The binder covered a helical face of the DUF4376 domain-containing protein from Butyricicoccus pullicaecorum, a surface of leucine, methionine, valine and tyrosine side chains interspersed with glutamines and charged residues. The binder was a nanobody of 123 residues. All structures and outcomes here were computed, with a model judging each interface, and none was measured.

Target sequence: MIYAKIVDSVCINAAVFDDEATAIDFGYPVLLPDGYGIGDLYDGENWSHAPAPEPEPVDLAVVQQARQTENKAALAEWLAAHPLLWTDGKLYGVTEEDQQEMALNLMQYQVAVQAGQPAVLEWHAQKESCRTFEQQEYVSLSLAIADYVYPYLRYQESVKEAIYQAQTAEEVANVKIDYASVGS

Starting nanobody: QVKLEESGGGSVQAGGSLRLSCAASGHTILLSLVGWFRQVPGKEREGVARILVILDLKWYADSVRDRFTISQDNAKNTVYLQMNSLKLEDTAIYYCTLRPFLFSFGSGPFRVWGQGTQVTVSS

Predicted starting complex, target first:
Amino acid sequence: MIYAKIVDSVCINAAVFDDEATAIDFGYPVLLPDGYGIGDLYDGENWSHAPAPEPEPVDLAVVQQARQTENKAALAEWLAAHPLLWTDGKLYGVTEEDQQEMALNLMQYQVAVQAGQPAVLEWHAQKESCRTFEQQEYVSLSLAIADYVYPYLRYQESVKEAIYQAQTAEEVANVKIDYASVGS
Amino acid sequence: QVKLEESGGGSVQAGGSLRLSCAASGHTILLSLVGWFRQVPGKEREGVARILVILDLKWYADSVRDRFTISQDNAKNTVYLQMNSLKLEDTAIYYCTLRPFLFSFGSGPFRVWGQGTQVTVSS
Repeated sequence: MIYAKIVDSVCINAAVFDDEATAIDFGYPVLLPDGYGIGDLYDGENWSHAPAPEPEPVDLAVVQQARQTENKAALAEWLAAHPLLWTDGKLYGVTEEDQQEMALNLMQYQVAVQAGQPAVLEWHAQKESCRTFEQQEYVSLSLAIADYVYPYLRYQESVKEAIYQAQTAEEVANVKIDYASVGS
Repeated sequence: QVKLEESGGGSVQAGGSLRLSCAASGHTILLSLVGWFRQVPGKEREGVARILVILDLKWYADSVRDRFTISQDNAKNTVYLQMNSLKLEDTAIYYCTLRPFLFSFGSGPFRVWGQGTQVTVSS
């Protein structure tokens, strides 16, 4: 026979005992009927099921932030897969990391120039080692990369705004993220 | 919160000079392409001059080459346009613009425009 331990009208535990006297001695004074269990209610006469828990409310801000993270990742993946074919017939990386490195490279070059040190601008096409760029050539490539990326970044901003304007988790989920559609 | 404050516009007779200033706040001009566009009502904006501040590298429209000089004071986060030998056709609203040389993805892409300053050249 299964017996119930009741605290504040709630069955908090159940155990098997051979007889009622033993169950009572262990603090299980109520026979547990078929179809009831831990979490169910006993008022001293009748058993009832606890109401189904209310679903936890979705925190819209958390859902929005998760969607913003998805948008950021989608752009990063797209740019990593779609390098720039430049006028020299070679492919150049256009990722955030590539652009950060190009900017740092230019800053280090300028520091060397101002210090009267030997200064070269080196950069590389994908799958190639570095070569020396003339200053105007490096600037032209950098501007071409920026121009290439700009419409994708504008699209990302529009998606970010749509996510912020959403008023429900369903609206957030329905915001379209499709970087392949940019420029077509 | 990047902002551009333009100053130095006004009226001048042909052959005169004006100096425009563009003070940036909320972003450094050092790794920025900063420039001036102008617009005559009913026409598209046209580029006048621009500078890549870190290299002091300058570009000019053919119509203003040798008359206008773009310069920078990185310590004041400010770019200047010295306009000499002004002509009637230089009459326009002049806009300062700033964009990063390469884009930061964290804050998103931006190109910031000033409010515009009127330059009027009269005979």

Numbering ran sequentially along each chain and followed no antibody scheme. Each mutant carried one change to the nanobody and was compared with the current lead, initially the starting design.

Phenylalanine in place of Trp59, in CDR2, was predicted to bind more weakly. Tryptophan had rested against the target's Val139, which the smaller ring only grazed, so the reach of the indole probably mattered. The binder's Leu33 gained contact with target Leu143, but its Ile54 slipped off target Leu106 and Met107.

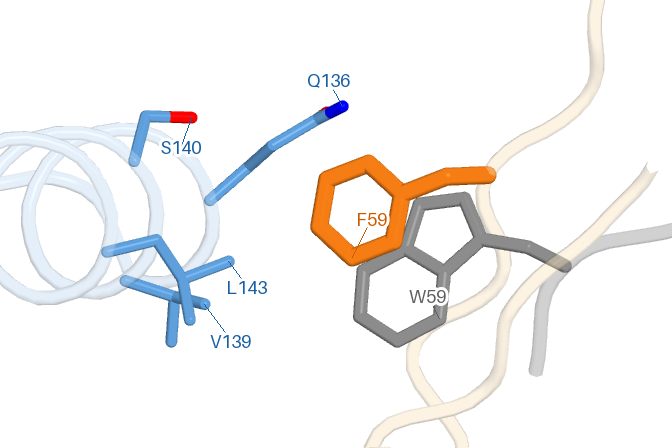
Phenylalanine (orange, new) in place of Trp59 (gray, old), with target Gln136, Val139, Ser140 and Leu143 in blue. Throughout, dashed lines are the polar contacts of just the one model drawn; the description keeps to bonds found in a majority of the models.

With asparagine in place of Arg99, in CDR3, the nanobody was far less likely to bind, by the model. Arginine had formed a salt bridge with the target's Asp147, and the mutant could not be placed with confidence. Short, neutral asparagine presumably lacked the length and charge to keep that pairing.

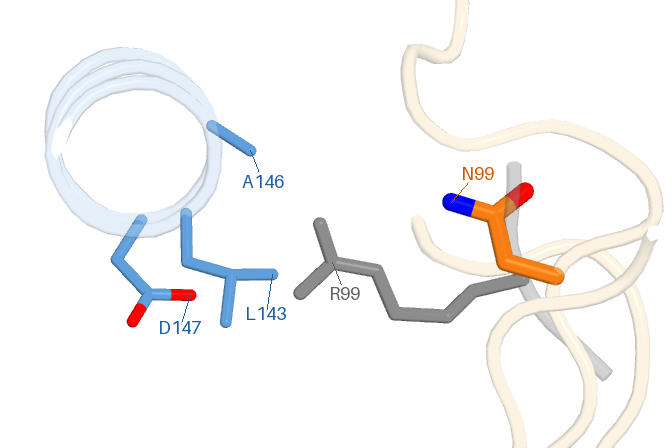
Asparagine in place of Arg99, near target Leu143, Ala146 and Asp147.

Methionine in place of Leu31, in CDR1, was predicted to bind more tightly. Leucine had lain against the target's Met107, whereas methionine reached Ala103 as well. A longer, flexible nonpolar chain seemed to cover this patch better, although the binder's Ile54 lost contact with target Leu106. This mutant became the current lead.

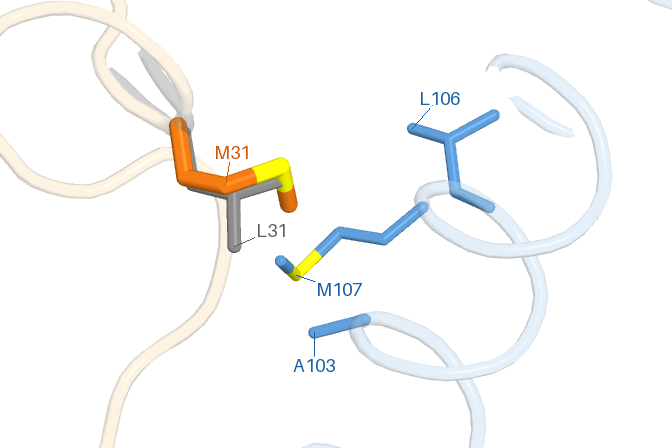
Methionine in place of Leu31, near target Ala103, Leu106 and Met107.

Proline in place of Leu102, in CDR3, was predicted to be severely damaging. Leucine had nestled among the target's Gln99, Met102, Ala103 and Ser142, and without it no reliable complex emerged. Proline probably filled too little of that space and may also have distorted the loop backbone.

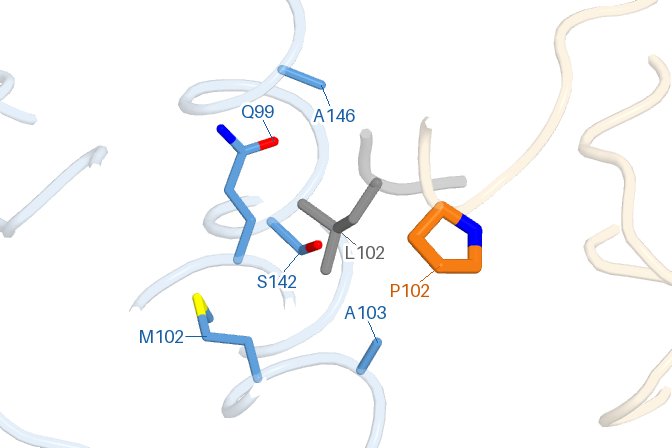
Proline in place of Leu102, near target Gln99, Met102, Ala103, Ser142 and Ala146.

Glycine in place of Leu52, in CDR2, was predicted to destabilize the complex greatly. Leucine had pressed on the target's Val139, and the mutant's position on the target was uncertain. Removing the side chain likely left a nonpolar gap and loosened the loop.

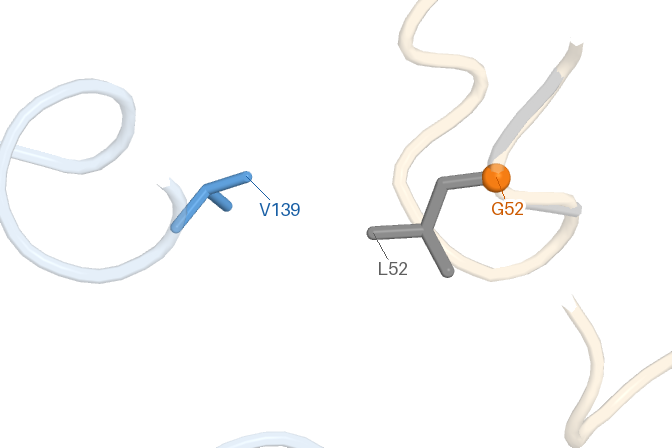
Glycine in place of Leu52, laid onto the earlier design's pose, beside target Val139.

Phenylalanine in place of Leu102 was predicted to be advantageous. The ring kept leucine's partners on the target, Gln99, Met102, Ala103 and Ser142, and may have filled the space between them more completely. The rest of CDR3 adjusted: Phe105 met target Gln99, Phe110 met target Arg154, and the Gly106 backbone formed a hydrogen bond to target Lys160. Backbone hydrogen bonds from the binder's Phe103 to target Gln99 and from its Phe105 to target Glu96 were lost. The current lead now carried Met31 and Phe102.

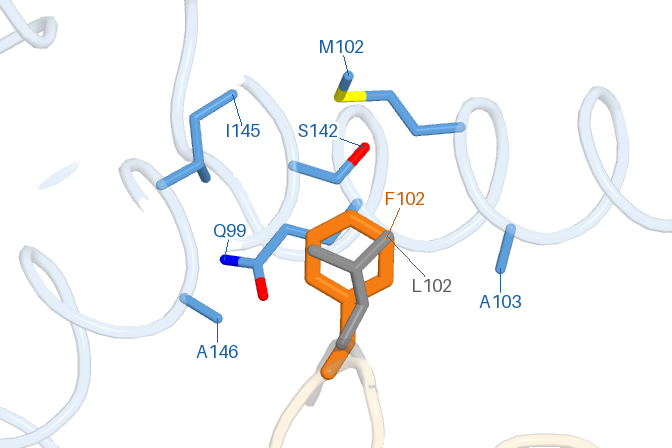
Phenylalanine in place of Leu102, near target Gln99, Met102, Ala103, Ser142, Ile145 and Ala146.

The mutant with phenylalanine in place of Ile54, in CDR2, was predicted to bind much worse. Both residues touched the target's Gln110 and hydrogen-bonded to it through the backbone, but the ring traded target Met107 for Leu106. The binder's Met31 also left target Ala103, and its Leu55 left Tyr109, suggesting that the added bulk displaced neighbors.

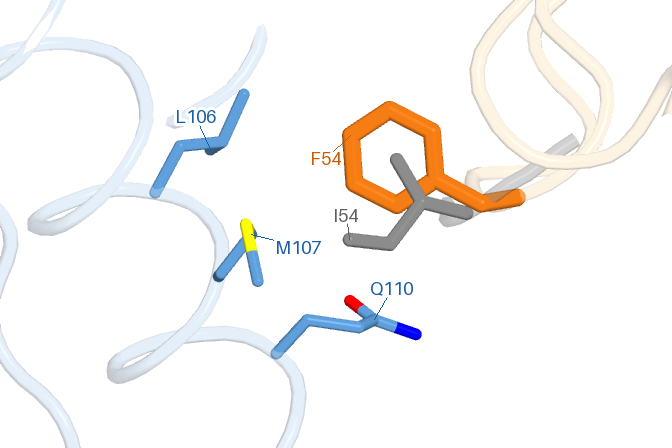
Phenylalanine in place of Ile54, near target Leu106, Met107 and Gln110.

Aspartate in place of Leu33, in CDR1, was predicted to be highly damaging. Leucine had only brushed the target's Leu143, yet the mutant gave no trustworthy binding mode. So light a contact hardly explained the loss. A charge may have been costly in these nonpolar surroundings, or leucine may have supported the binder's own loops.

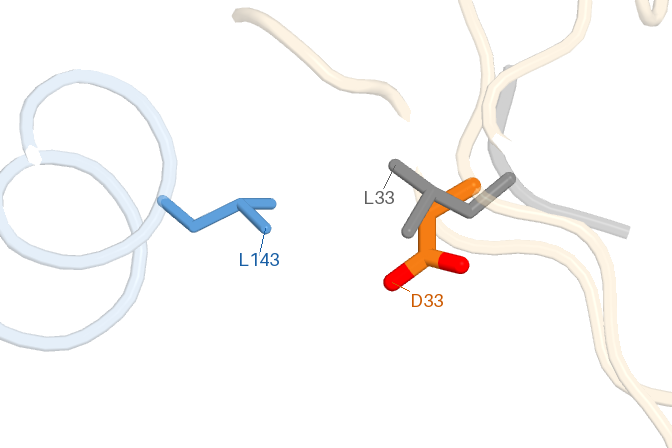
Aspartate in place of Leu33, beside target Leu143.

Methionine in place of Leu52 was predicted to bind far more weakly. It still touched the target's Val139, and the binder's Ile54 regained target Leu106. However, Ile54 lost its backbone hydrogen bond to target Gln110, while the binder's Trp59 and Phe110 came away from target Val139 and Glu157, respectively. Taken with the glycine result, this suggested that leucine's particular size and branching held CDR2 in position.

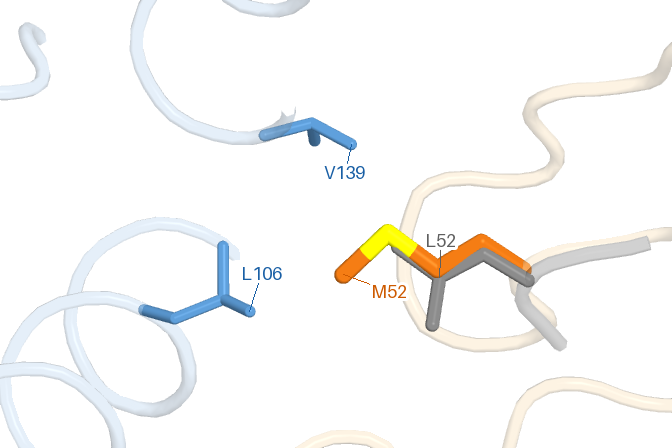
Methionine in place of Leu52, near target Leu106 and Val139.

Arginine in place of Gly106, in CDR3, left the nanobody much less likely to bind, by the model. The glycine backbone had hydrogen-bonded to the target's Lys160, and the mutant found no dependable placement. The loop may have needed glycine's flexibility, or the new positive charge may have been unwelcome near the target's lysines.

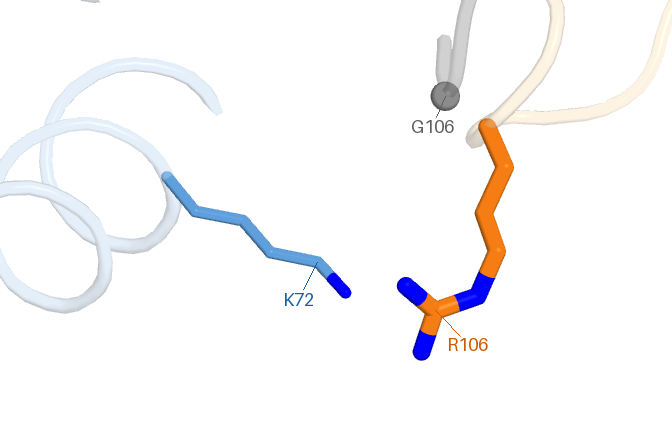
Arginine in place of Gly106, laid onto the earlier design's pose, with target Lys72.

Glutamate in place of Leu57, in CDR2, was predicted to destabilize the complex. It exchanged leucine's packing on the target's Val139 for a hydrogen bond to Gln136. The binder's Ile54 shifted toward target Leu106 and Val139, losing Met107 and the hydrogen bond to Gln110. The binder's Leu52 gained target Leu143, and its Leu55 lost Leu106. The new polar contact apparently did not repay the disturbed packing.

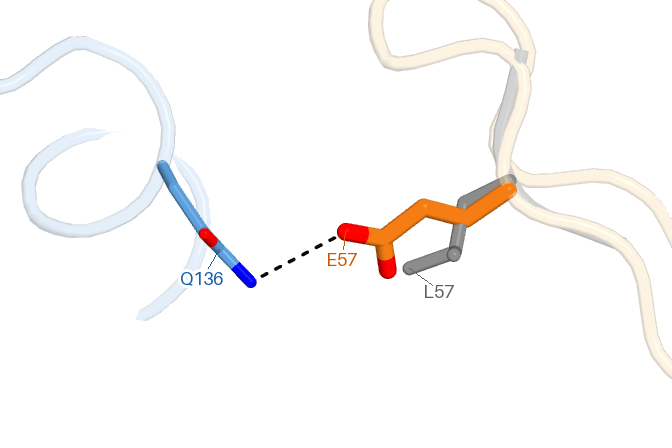
Glutamate in place of Leu57, with the old binder laid onto the new pose, beside target Gln136.

Methionine in place of Leu55, in CDR2, was predicted to be tolerated, with essentially no change in binding. It lay against the same target residues as leucine, Leu106, Tyr109 and Gln135, as might be expected of a nonpolar chain of similar volume. The hydrogen bond from the binder's Gly106 to target Lys160 disappeared without evident cost. The current lead kept Leu55.

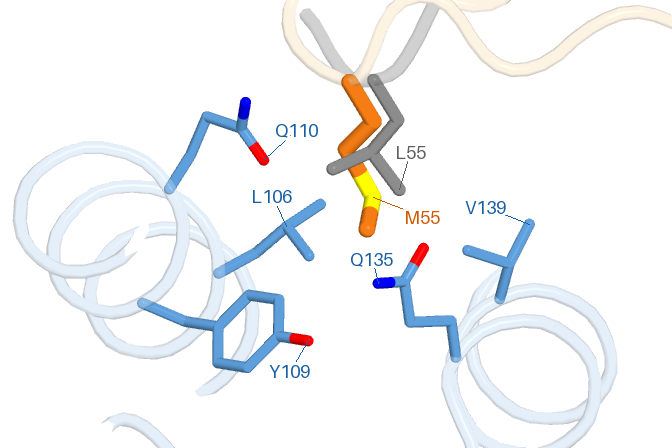
Methionine in place of Leu55, near target Leu106, Tyr109, Gln110, Gln135 and Val139.

With glutamate in place of Met31, the nanobody was predicted to bind far worse. Methionine had covered the target's Ala103 and Met107, and the mutant yielded no convincing complex. Glutamate has a similar length, so the likely problem was a charge on a patch that had accepted both leucine and methionine.

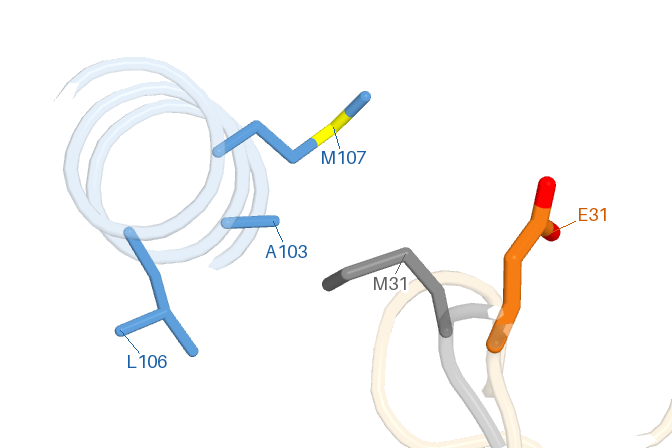
Glutamate in place of Met31, near target Ala103, Leu106 and Met107.

Tyrosine in place of Leu57 was predicted to bind about as well as the current lead. The ring kept the contact with the target's Val139 and added Gln136. The site seemed to have room for an aromatic group, but the extra contact brought no clear benefit, and the change was not kept.

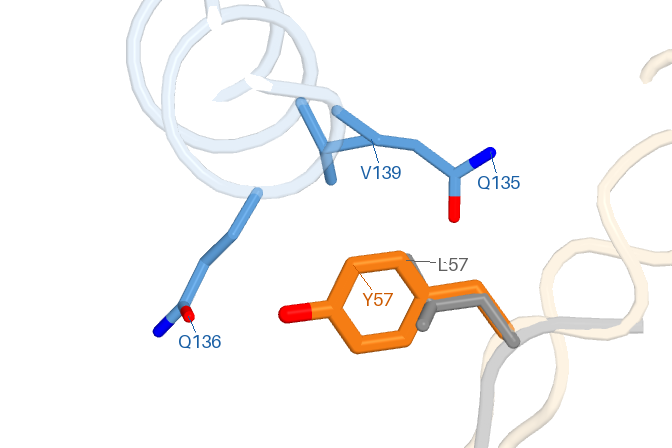
Tyrosine in place of Leu57, near target Gln135, Gln136 and Val139.

Methionine in place of Leu57 was predicted to stabilize the complex. It retained the target's Val139 and extended along Gln135 and Gln136. The binder's Leu55 gave up target Gln135, while its Ile54 recovered Leu106. A flexible, uncharged chain could plausibly follow the glutamines more closely than tyrosine while preserving the nonpolar contact that glutamate had lost. Met57 joined Met31 and Phe102 in the current lead.

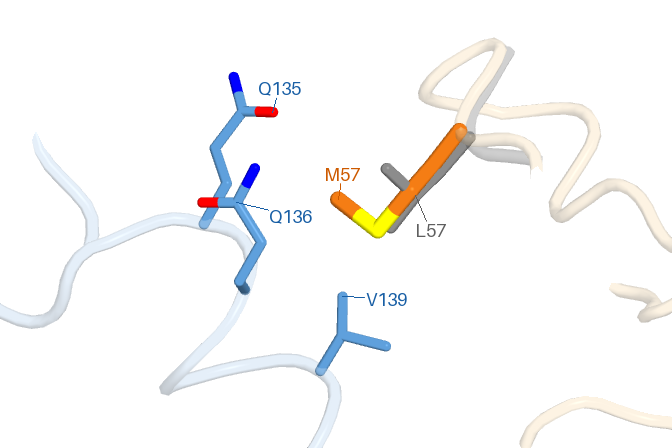
Methionine in place of Leu57, near target Gln135, Gln136 and Val139.

Tyrosine in place of Arg50, in CDR2, was predicted to be damaging. Arginine had barely reached the target's Leu143, and tyrosine made no consistent contact, so the effect was probably indirect. The binder's Phe103 gained target Leu153, but contacts present in the current lead were lost: Met31 with target Leu106, and Phe102 with target Ile145 and Ala146.

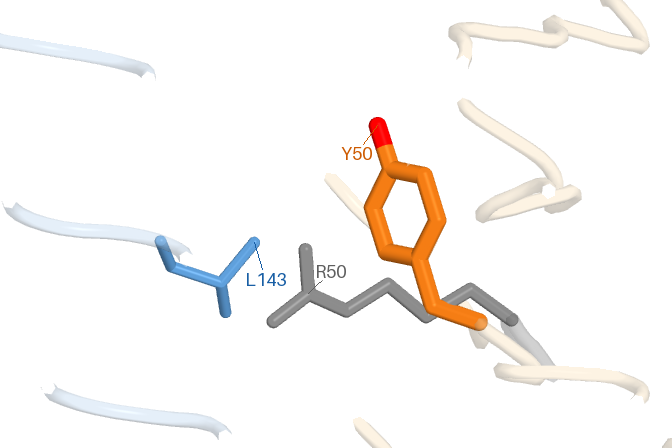
Tyrosine in place of Arg50, beside target Leu143.

Leucine in place of Phe102, a return to the starting residue, was predicted to bind much more weakly. It still met the target's Gln99, Met102, Ala103 and Ser142 but fell short of Ile145 and Ala146, which the ring reached in the current lead. The binder's Met31 also lost target Leu106, though its Phe103 gained Leu153. Like the earlier changes here, this pointed to a space best filled by a large nonpolar side chain.

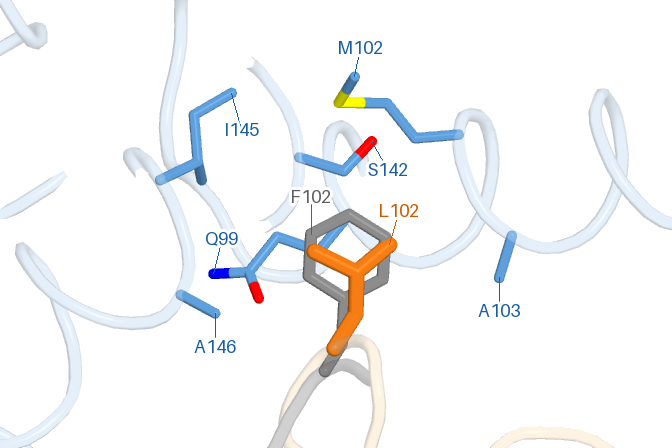
Leucine in place of Phe102, near target Gln99, Met102, Ala103, Ser142, Ile145 and Ala146.

Phenylalanine in place of Leu55 was predicted to destabilize the complex severely. The ring kept the target's Leu106, left Tyr109 and took up Gln110, Gln135 and Val139. The binder's Trp59 and Phe103 gained target Leu143 and Leu153, respectively, but CDR1 suffered: Met31 lost target Ala103 and Leu106, and Leu33 lost Leu143. Since methionine had been tolerated here, the rigid ring probably shifted how the nanobody sat.

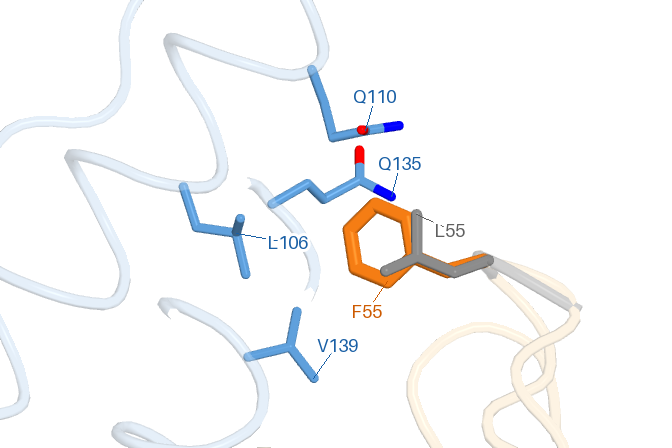
Phenylalanine in place of Leu55, with the old binder laid onto the new pose, near target Leu106, Gln110, Gln135 and Val139.

The best design overall carried methionine in place of Leu31, methionine in place of Leu57 and phenylalanine in place of Leu102. It was predicted to bind far more tightly than the starting nanobody, with a confidently modelled interface.

Final nanobody: QVKLEESGGGSVQAGGSLRLSCAASGHTILMSLVGWFRQVPGKEREGVARILVILDMKWYADSVRDRFTISQDNAKNTVYLQMNSLKLEDTAIYYCTLRPFFFSFGSGPFRVWGQGTQVTVSS

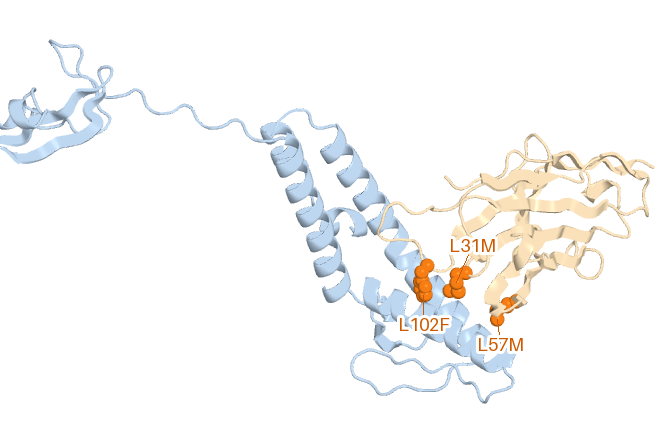
The final complex, with the target in pale blue, the binder in pale orange and side chains that differ from the start as orange spheres.

For this target, the predictions favored closely fitted nonpolar packing. In CDR3, that meant phenylalanine at 102, reaching target Ile145 and Ala146, together with Arg99 paired to target Asp147 and glycine at 106. The binder's Phe101, Phe103, Phe105 and Phe110 covered much of the remaining site, including target Leu143, Val149, Tyr150 and Leu153, but were never varied. In CDR1 and CDR2, flexible methionines were favored at 31, over target Ala103, Leu106 and Met107, and at 57, along target Gln135, Gln136 and Val139. The predictions also supported keeping the binder's Leu33, Arg50, Leu52, Ile54 and Trp59, with leucine or methionine at 55. They argued against acidic residues at 31, 33 or 57, phenylalanine at 54 or 55, proline at 102, and arginine at 106. Added contacts were a poor guide when they came at the expense of packing elsewhere.